# Tuning a minibinder against a halobacterial UspA-like protein

The target is a UspA-like universal stress protein from Halobacteria: MSTAPTHVVVPLDGSPLASEALVHALDTYDCRVSVLNVVTPLGDSMSEGGILEPDETRLEDARERTESMIETAKRRVSDPDRRVEPVVETGDPAETIIDYVEKHGVDHVVMGGHGGDRSELARRLLGTVATAVVSEAPATVTVVR

The starting design is a 75-residue minibinder: RDRRYIIVIEPLPLEEDERPEYPGARPYAIIIFEFADEDDEDEEPGVFEEVREEDVQVASHAEAYRIALERIRER

Predicted complex (target, then binder):
Amino acid sequence: MSTAPTHVVVPLDGSPLASEALVHALDTYDCRVSVLNVVTPLGDSMSEGGILEPDETRLEDARERTESMIETAKRRVSDPDRRVEPVVETGDPAETIIDYVEKHGVDHVVMGGHGGDRSELARRLLGTVATAVVSEAPATVTVVR
Amino acid sequence: RDRRYIIVIEPLPLEEDERPEYPGARPYAIIIFEFADEDDEDEEPGVFEEVREEDVQVASHAEAYRIALERIRER
């Protein structure tokens, strides 16, 4: 029991399976659960019409979508009174997730996975973000499909 | 403990002649990857090796996950 996680993070990756990942986390763990939506900046150095940081409208939309997903997932779990913390950050997804895990003492990351294709290649199934998180952060990663 | 894992849990369809073991049970695939240490500088961040693949009949992703944890602890 001393090895039970105390903080689980569910990153949003744009997949429709993200709510499945949140349901799994809420049904599996009895600890703090945070949903992390990482909003990436538009474009790169060539983007004259874009902003390196997302504007306030994009951040507010991201928060609303995060809260909506949480409400939907809560209808599907055994304990609908579970508290889920919405978190919106900007940056590169993998780097932001790794930083969040280290700064907040996250023990587990639960991600929704979609391979598009049932390729047997582990790298394809896991995606770049899941691989980066496991290699750089001291946390277990679970991929739910 | 020093090793890191990725656990994949995937619901599977019931086969035509397959019955649930109990009401609500359904097959799930559990796939466990172990992170292999890598000192070489290459284009890929790291290499994961599949160390286990098992089908189980349980009622939820959470139950399948608990079985996956048991398999990891046996290593």

The binder's first strand pairs with a target strand running from Thr140 to Arg145. On one side, the binder's helix meets target His24, Thr28 and Tyr29. On the other, its sheet covers target Leu126 and Val134, near Arg118, Arg123 and Arg124.

Every structure and binding outcome here is computed, not measured. Each variant is built from, and compared with, the best design so far.

## I6R, F48H and Y65D

Problem: What do I6R, F48H and Y65D do to the strength of the complex?

Solution: They are predicted to weaken it, and the variant cannot be placed reliably. Binder Ile6 and Phe48 both cover target Val134, while binder Tyr65 hydrogen-bonds to target Tyr29. Polar or charged replacements plausibly suit these packed positions poorly, though their effects cannot be separated.

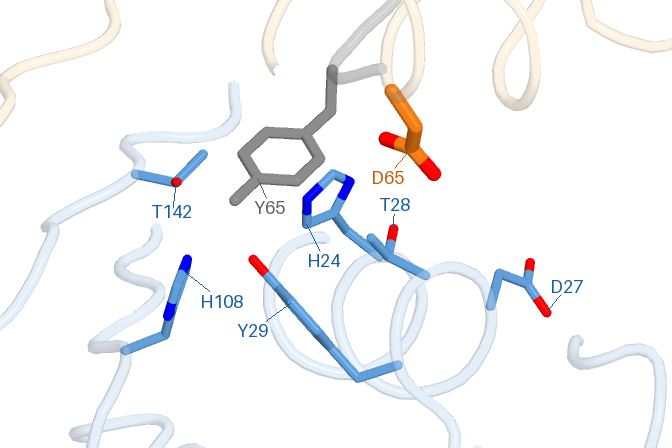
Y65D overlaid on the earlier pose, with the old side chain gray, the new one orange, and target residues including His24, Thr28 and Tyr29 blue. Throughout, dashed lines are the polar contacts of just the one model drawn; the text goes by what most predictions agree on, which may be fewer bonds.

## E10D

Problem: How would E10D change the interaction with the target?

Solution: It would strengthen it, according to the prediction. Binder Glu10 merely rests against target Arg145, whereas Asp10 adds a salt bridge. The shorter side chain seems to position its charge better, outweighing a lost contact between binder Phe48 and target Val134. E10D is kept.

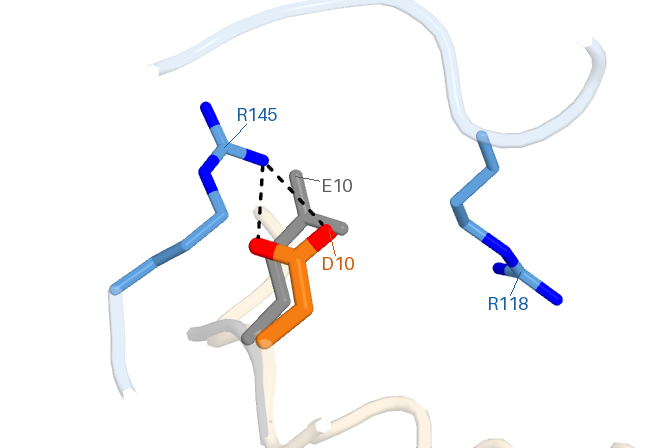
E10D with target Arg118 and Arg145.

## F35M

Problem: Tell me whether F35M affects how the binder binds the target.

Solution: It seems to: predicted binding weakens sharply. Binder Phe35 lies across target Val134 and Ser135, but Met35 holds only Ser135. Neighboring contacts shift, and binder Val8 and Ile31 lose target Leu121. A flexible chain probably fills this space less well than a ring.

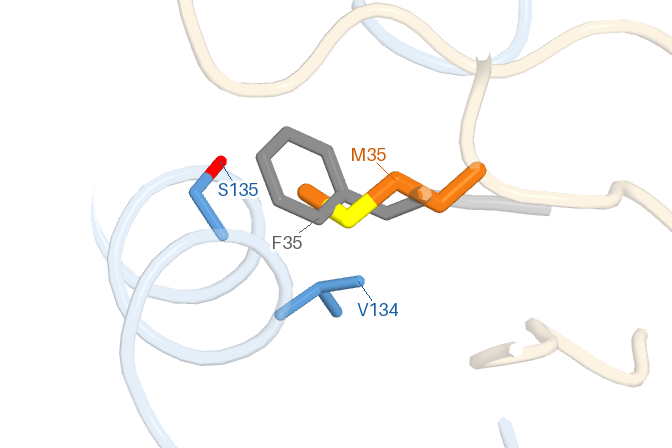
F35M with target Val134 and Ser135.

## I6L, D10Y, I31V and D55E

Problem: True or false: I6L, D10Y, I31V and D55E would boost the binder's affinity for the target.

Solution: False; predicted affinity plunges, and no dependable pose emerges. Tyrosine cannot reproduce binder Asp10's salt bridge to target Arg145. The other substitutions alter side chains touching target Val134, Leu121 and Arg118, so the cause stays open.

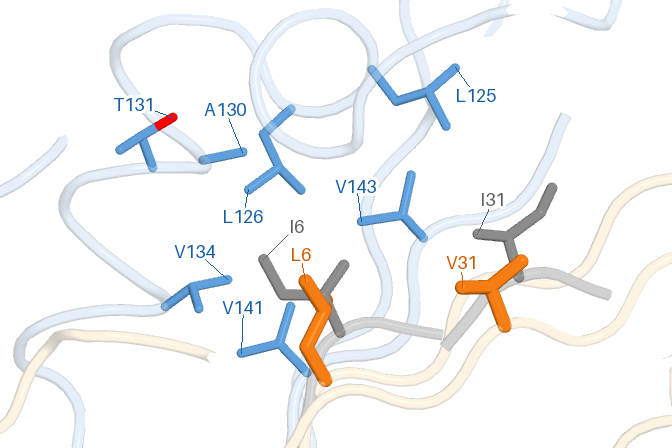
I6L and I31V with target residues including Ala130, Thr131 and Val134.

## I6L, I7V, V8S and Y65K

Problem: Do I6L, I7V, V8S and Y65K improve binding to the target?

Solution: No, they make modelled binding much worse and leave the pose uncertain. Binder Ile7 and Val8, which touch target Thr142 and Leu121, both lose nonpolar bulk. Lys65 replaces a ring that hydrogen-bonds to target Tyr29 and His108. These changes, or I6L, could each contribute.

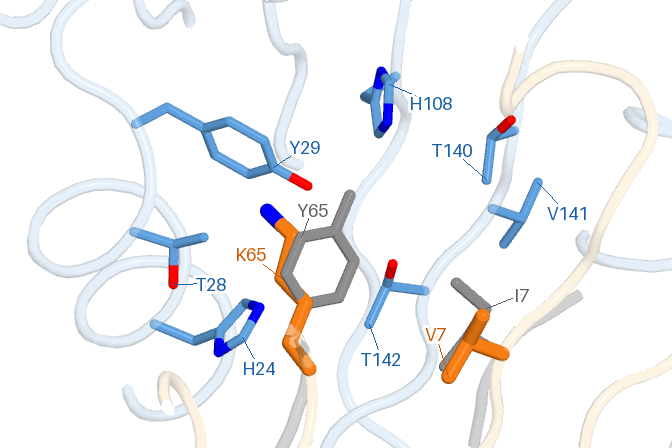
Y65K and I7V overlaid on the earlier pose, with target residues including Tyr29, His108 and Thr142.

## I6L

Problem: What does I6L alone do to the strength of the complex?

Solution: It greatly weakens it in the model, which finds no trustworthy arrangement. Binder Ile6 nestles against target Ala130, Thr131 and Val134. Leucine has the same size but branches farther from the backbone, which may fit badly among the present neighbors.

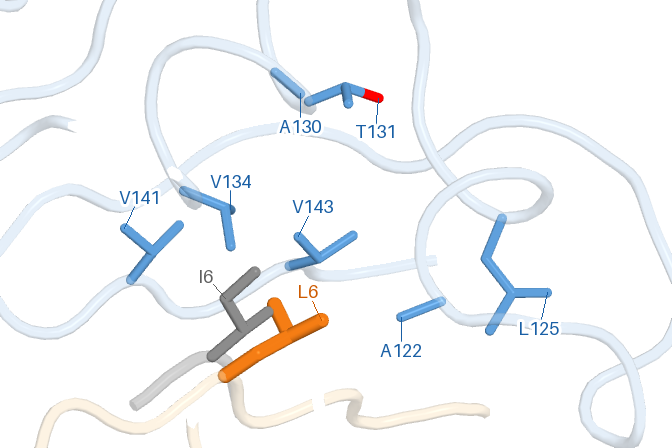
I6L with target residues including Ala130, Thr131 and Val134.

## I9L, E15K, F35I and H61Y

Problem: How would I9L, E15K, F35I and H61Y change the interaction with the target?

Solution: They are expected to weaken it severely, with no convincing pose. The variant removes binder Phe35's ring from target Val134 and enlarges binder His61, which hydrogen-bonds to the backbone of target Arg145. Binder Ile9 pairs with the target strand, while Glu15 has no lasting contact. No single cause is isolated.

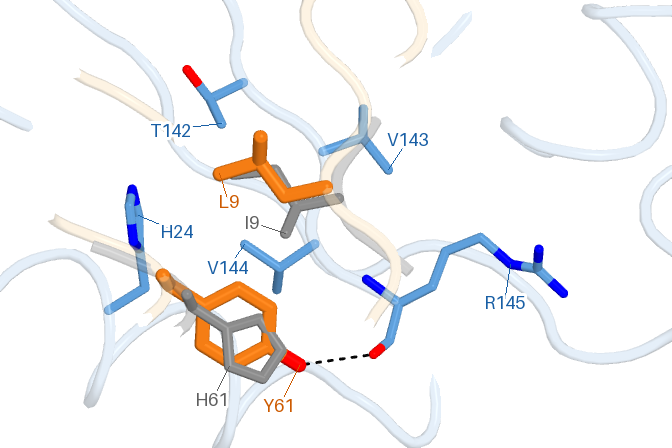
I9L and H61Y with target His24 and Thr142 through Arg145.

## I9L

Problem: Tell me whether I9L alone affects how the binder binds the target.

Solution: It seems to: predicted binding improves. Binder Leu9 retains the backbone hydrogen bonds to target Val143 and Arg145 and also reaches Thr142, a likely source of the gain. The previous variant's drop therefore probably involves its other substitutions. I9L is kept.

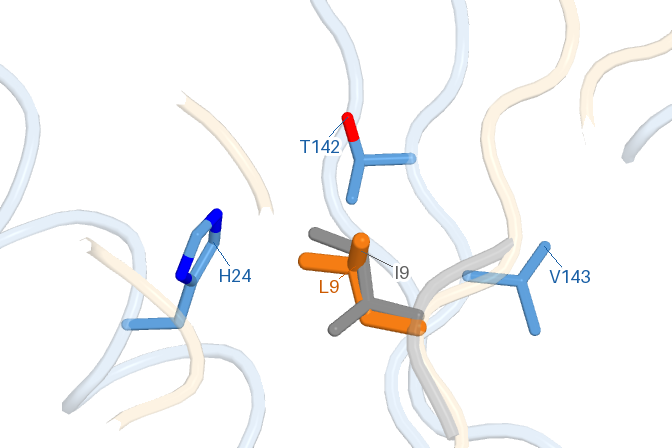
I9L with target His24, Thr142 and Val143.

## G46L

Problem: True or false: G46L would boost the binder's affinity for the target.

Solution: False; computed affinity goes down. Binder Gly46 sits in a loop with no stable target contact, and Leu46 only grazes target Ser135. Binder Ala29 also loses target Arg118. The added bulk apparently buys little, but the contacts do not clearly explain the drop.

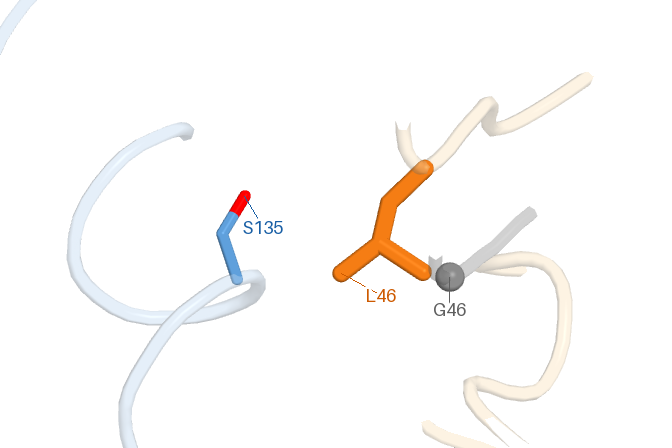
G46L with target Ser135.

## V8I, A62S and R66H

Problem: Do V8I, A62S and R66H improve binding to the target?

Solution: Yes, the prediction improves. Binder Ala62 only brushes the target helix, whereas Ser62's hydroxyl hydrogen-bonds to target Thr28. Binder Ile8 keeps target Arg145 but loses Leu121, and His66 trades a faint contact with target Asp27 for one with Thr28. The hydrogen bond is a plausible but unproven explanation. All three carry forward.

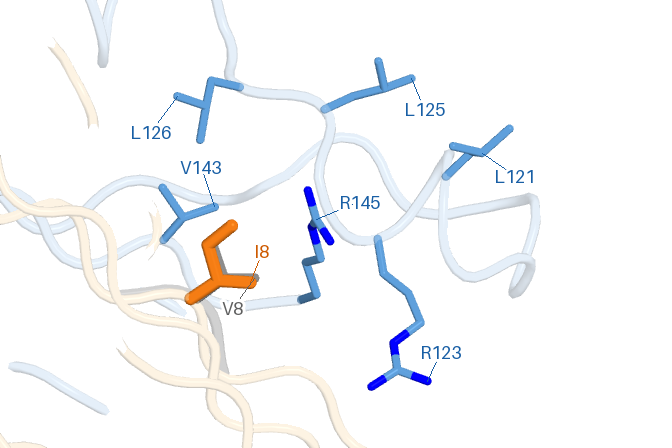
V8I with target residues including Leu121, Val143 and Arg145.

## I31V, E50P, H61E and S62E

Problem: What do I31V, E50P, H61E and S62E do to the strength of the complex?

Solution: They weaken the modelled complex considerably, and its pose is unresolved. Glutamates replace binder His61 and Ser62, both hydrogen-bonded to the target, and may be repelled by target Asp27. Proline could disrupt the binder's third strand, while Val31 offers target Arg123 less surface. The blame cannot be apportioned.

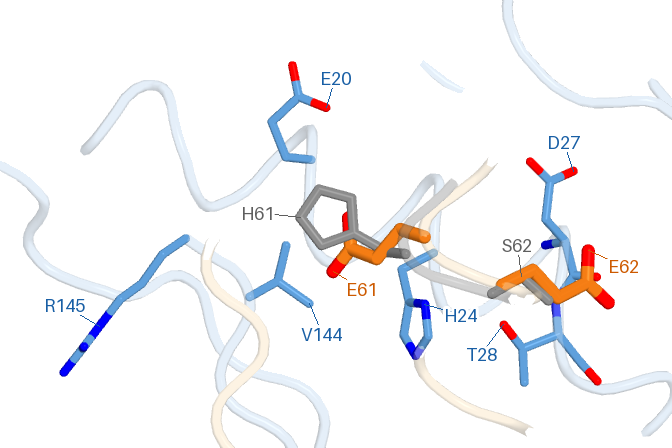
H61E and S62E overlaid on the earlier pose, with target residues including His24, Asp27 and Thr28.

## F35I, F48L, E50I and R52N

Problem: How would F35I, F48L, E50I and R52N change the interaction with the target?

Solution: They would weaken it markedly, the model suggests. Binder Ile35 keeps target Val134 but loses Ser135, and Leu48 only skims Val134 and leaves Thr131. Neither Ile50 nor Asn52 holds the target, and binder Tyr5 loses its hydrogen bond to target Thr140. Removing both rings together may leave this patch underpacked.

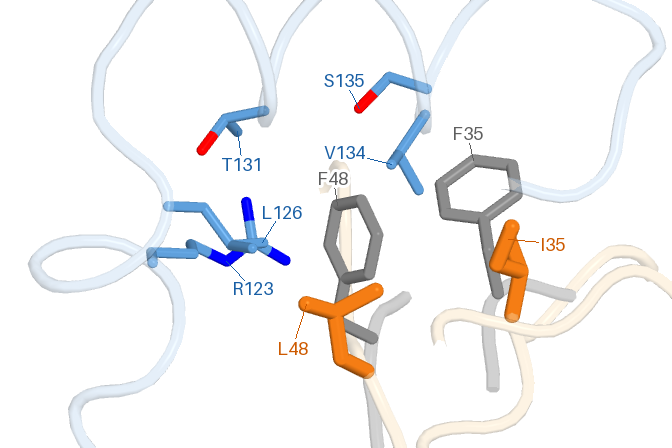
F35I and F48L with target residues including Thr131, Val134 and Ser135.

## E50K, E53Q and H61Q

Problem: Tell me whether E50K, E53Q and H61Q affect how the binder binds the target.

Solution: They seem to: predicted binding weakens. Binder Gln53 loses the salt bridge to target Arg123, and Lys50 loses a light contact with Arg124. Binder Gln61 keeps target Val144 but gives up His24 and the hydrogen bond to Arg145. Either the charge changes or the missing histidine could be responsible.

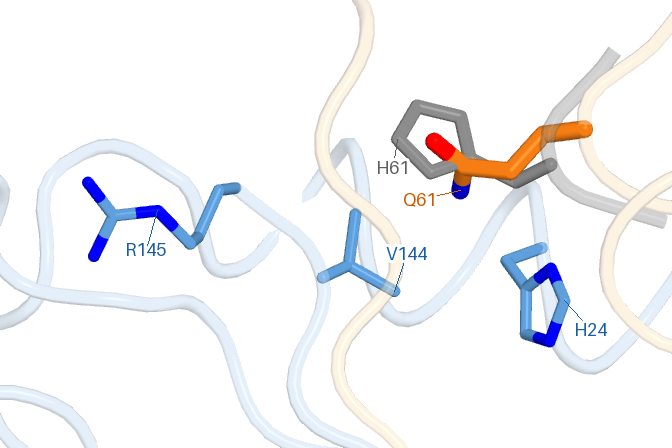
H61Q with target His24, Val144 and Arg145.

## I6L, P11E, D42S and F48L

Problem: True or false: I6L, P11E, D42S and F48L would boost the binder's affinity for the target.

Solution: True, predicted affinity goes up. Binder Pro11 only leans on target Arg145, but Glu11, which has the amide hydrogen proline lacks, forms a backbone hydrogen bond with it. Binder Leu6 keeps target Val134 and trades Leu126 and Ala130 for Val141. Leu48 just brushes Val134, and Ser42 stays clear of the target.

I6L was costly alone in an earlier design, so its effect seems to depend on its surroundings. Perhaps the smaller Leu48 makes room, or the extended strand pairing compensates. All four are kept.

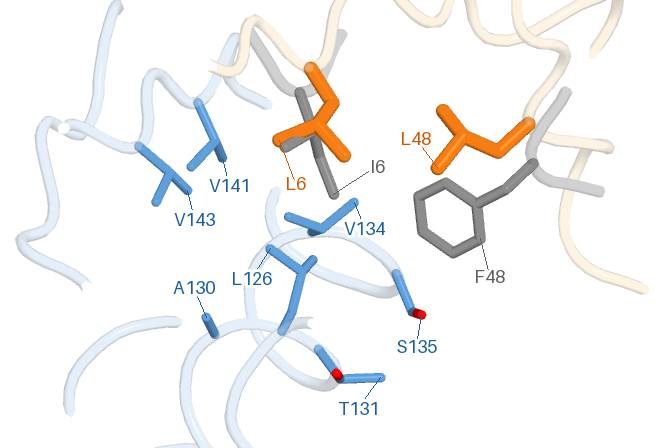
I6L and F48L with target residues including Thr131, Val134 and Val141.

## G46L in the updated design

Problem: Does G46L now improve binding to the target?

Solution: No, it is predicted to be roughly neutral. Neither residue at this loop position engages the target consistently, although binder Arg4 loses a hydrogen bond to target Val134. The contacts do not explain why the earlier penalty disappears. Gly46 stays.

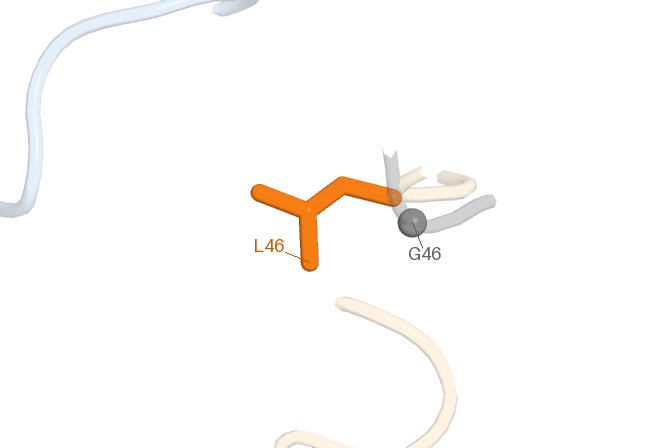
G46L, with no target residue close enough to draw.

## D55R

Problem: What does D55R do to the strength of the complex?

Solution: Nothing notable in the prediction. Binder Arg55 loses the salt bridge that Asp55 makes with target Arg123, while binder Leu48 settles against target Val134. The bridge may be dispensable because binder Glu53 also pairs with Arg123 in the best design so far. Asp55 stays.

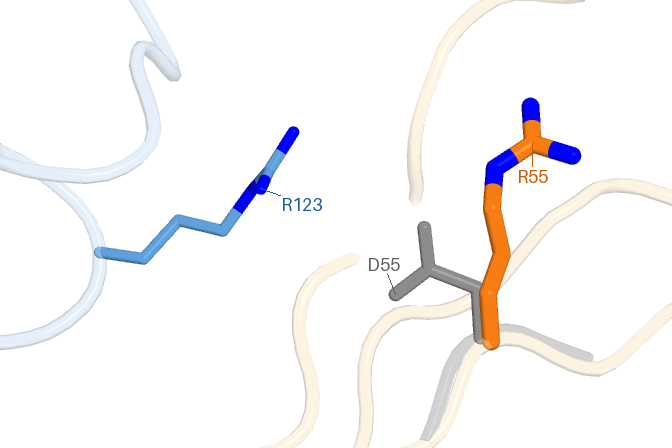
D55R with target Arg123.

## I8L, E50M and Y65F

Problem: How would I8L, E50M and Y65F change the interaction with the target?

Solution: They are predicted to weaken it substantially. Lacking a hydroxyl, binder Phe65 loses the hydrogen bond to target Tyr29 and contact with Thr28 and His108, though it keeps His24 and gains Thr142. Binder Met50 and Glu53 both lack the former salt bridges to target Arg124. These losses probably outweigh Leu8's firmer contact with target Val143.

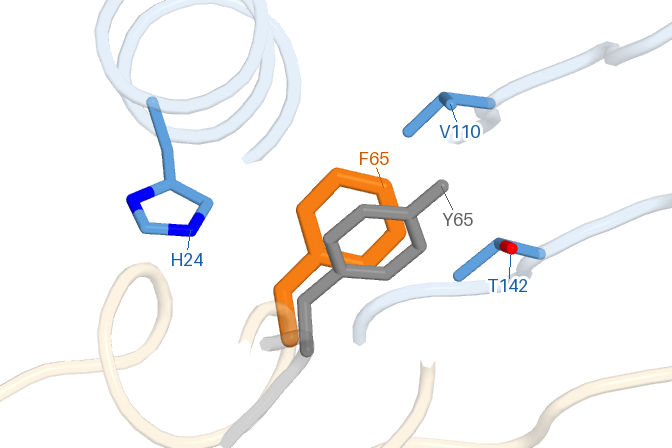
Y65F with target His24, Val110 and Thr142, the old binder overlaid on the new pose.

## The resulting design

The best design overall: RDRRYLIILDELPLEEDERPEYPGARPYAIIIFEFADEDDESEEPGVLEEVREEDVQVASHSEAYHIALERIRER

It carries I6L, V8I, I9L, E10D, P11E, D42S, F48L, A62S and R66H. Its interface is confidently modelled, and it is predicted to bind far better than the start.

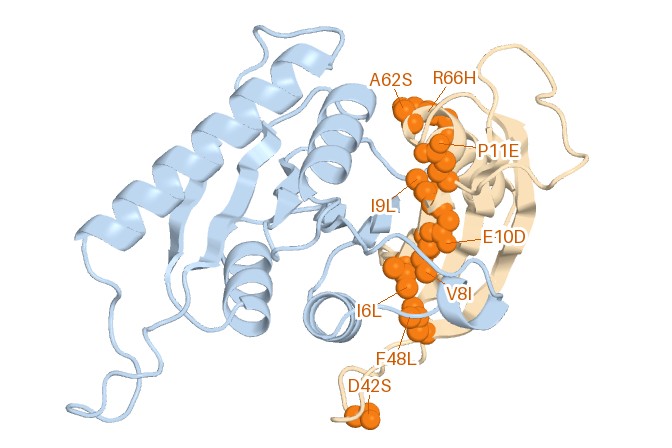
The final complex, with the target pale blue, the binder pale orange and the changed side chains as orange spheres.

## What this target wants from a binder

The predictions favor strand pairing from binder Tyr5 through Glu11 along target Thr140 to Arg145. Leucine at binder position 9 reaches target Thr142, and aspartate at 10 pairs with Arg145. A residue other than proline at 11 may help extend the pairing.

Around target Val134, they favor phenylalanine at binder position 35 and nonpolar side chains at 6 and 48, whose best shapes appear to depend on context. On the binder's helix, they favor His61, a small hydroxyl at 62 for target Thr28, and Tyr65 for target Tyr29, though these were only changed in combination. Acids at binder positions 50 and 53 complement target Arg123 and Arg124, while the one at 55 seems optional.

The models argue against replacing Phe35, His61 or Tyr65, removing the acids at 50 and 53, or adding bulk at loop position 46.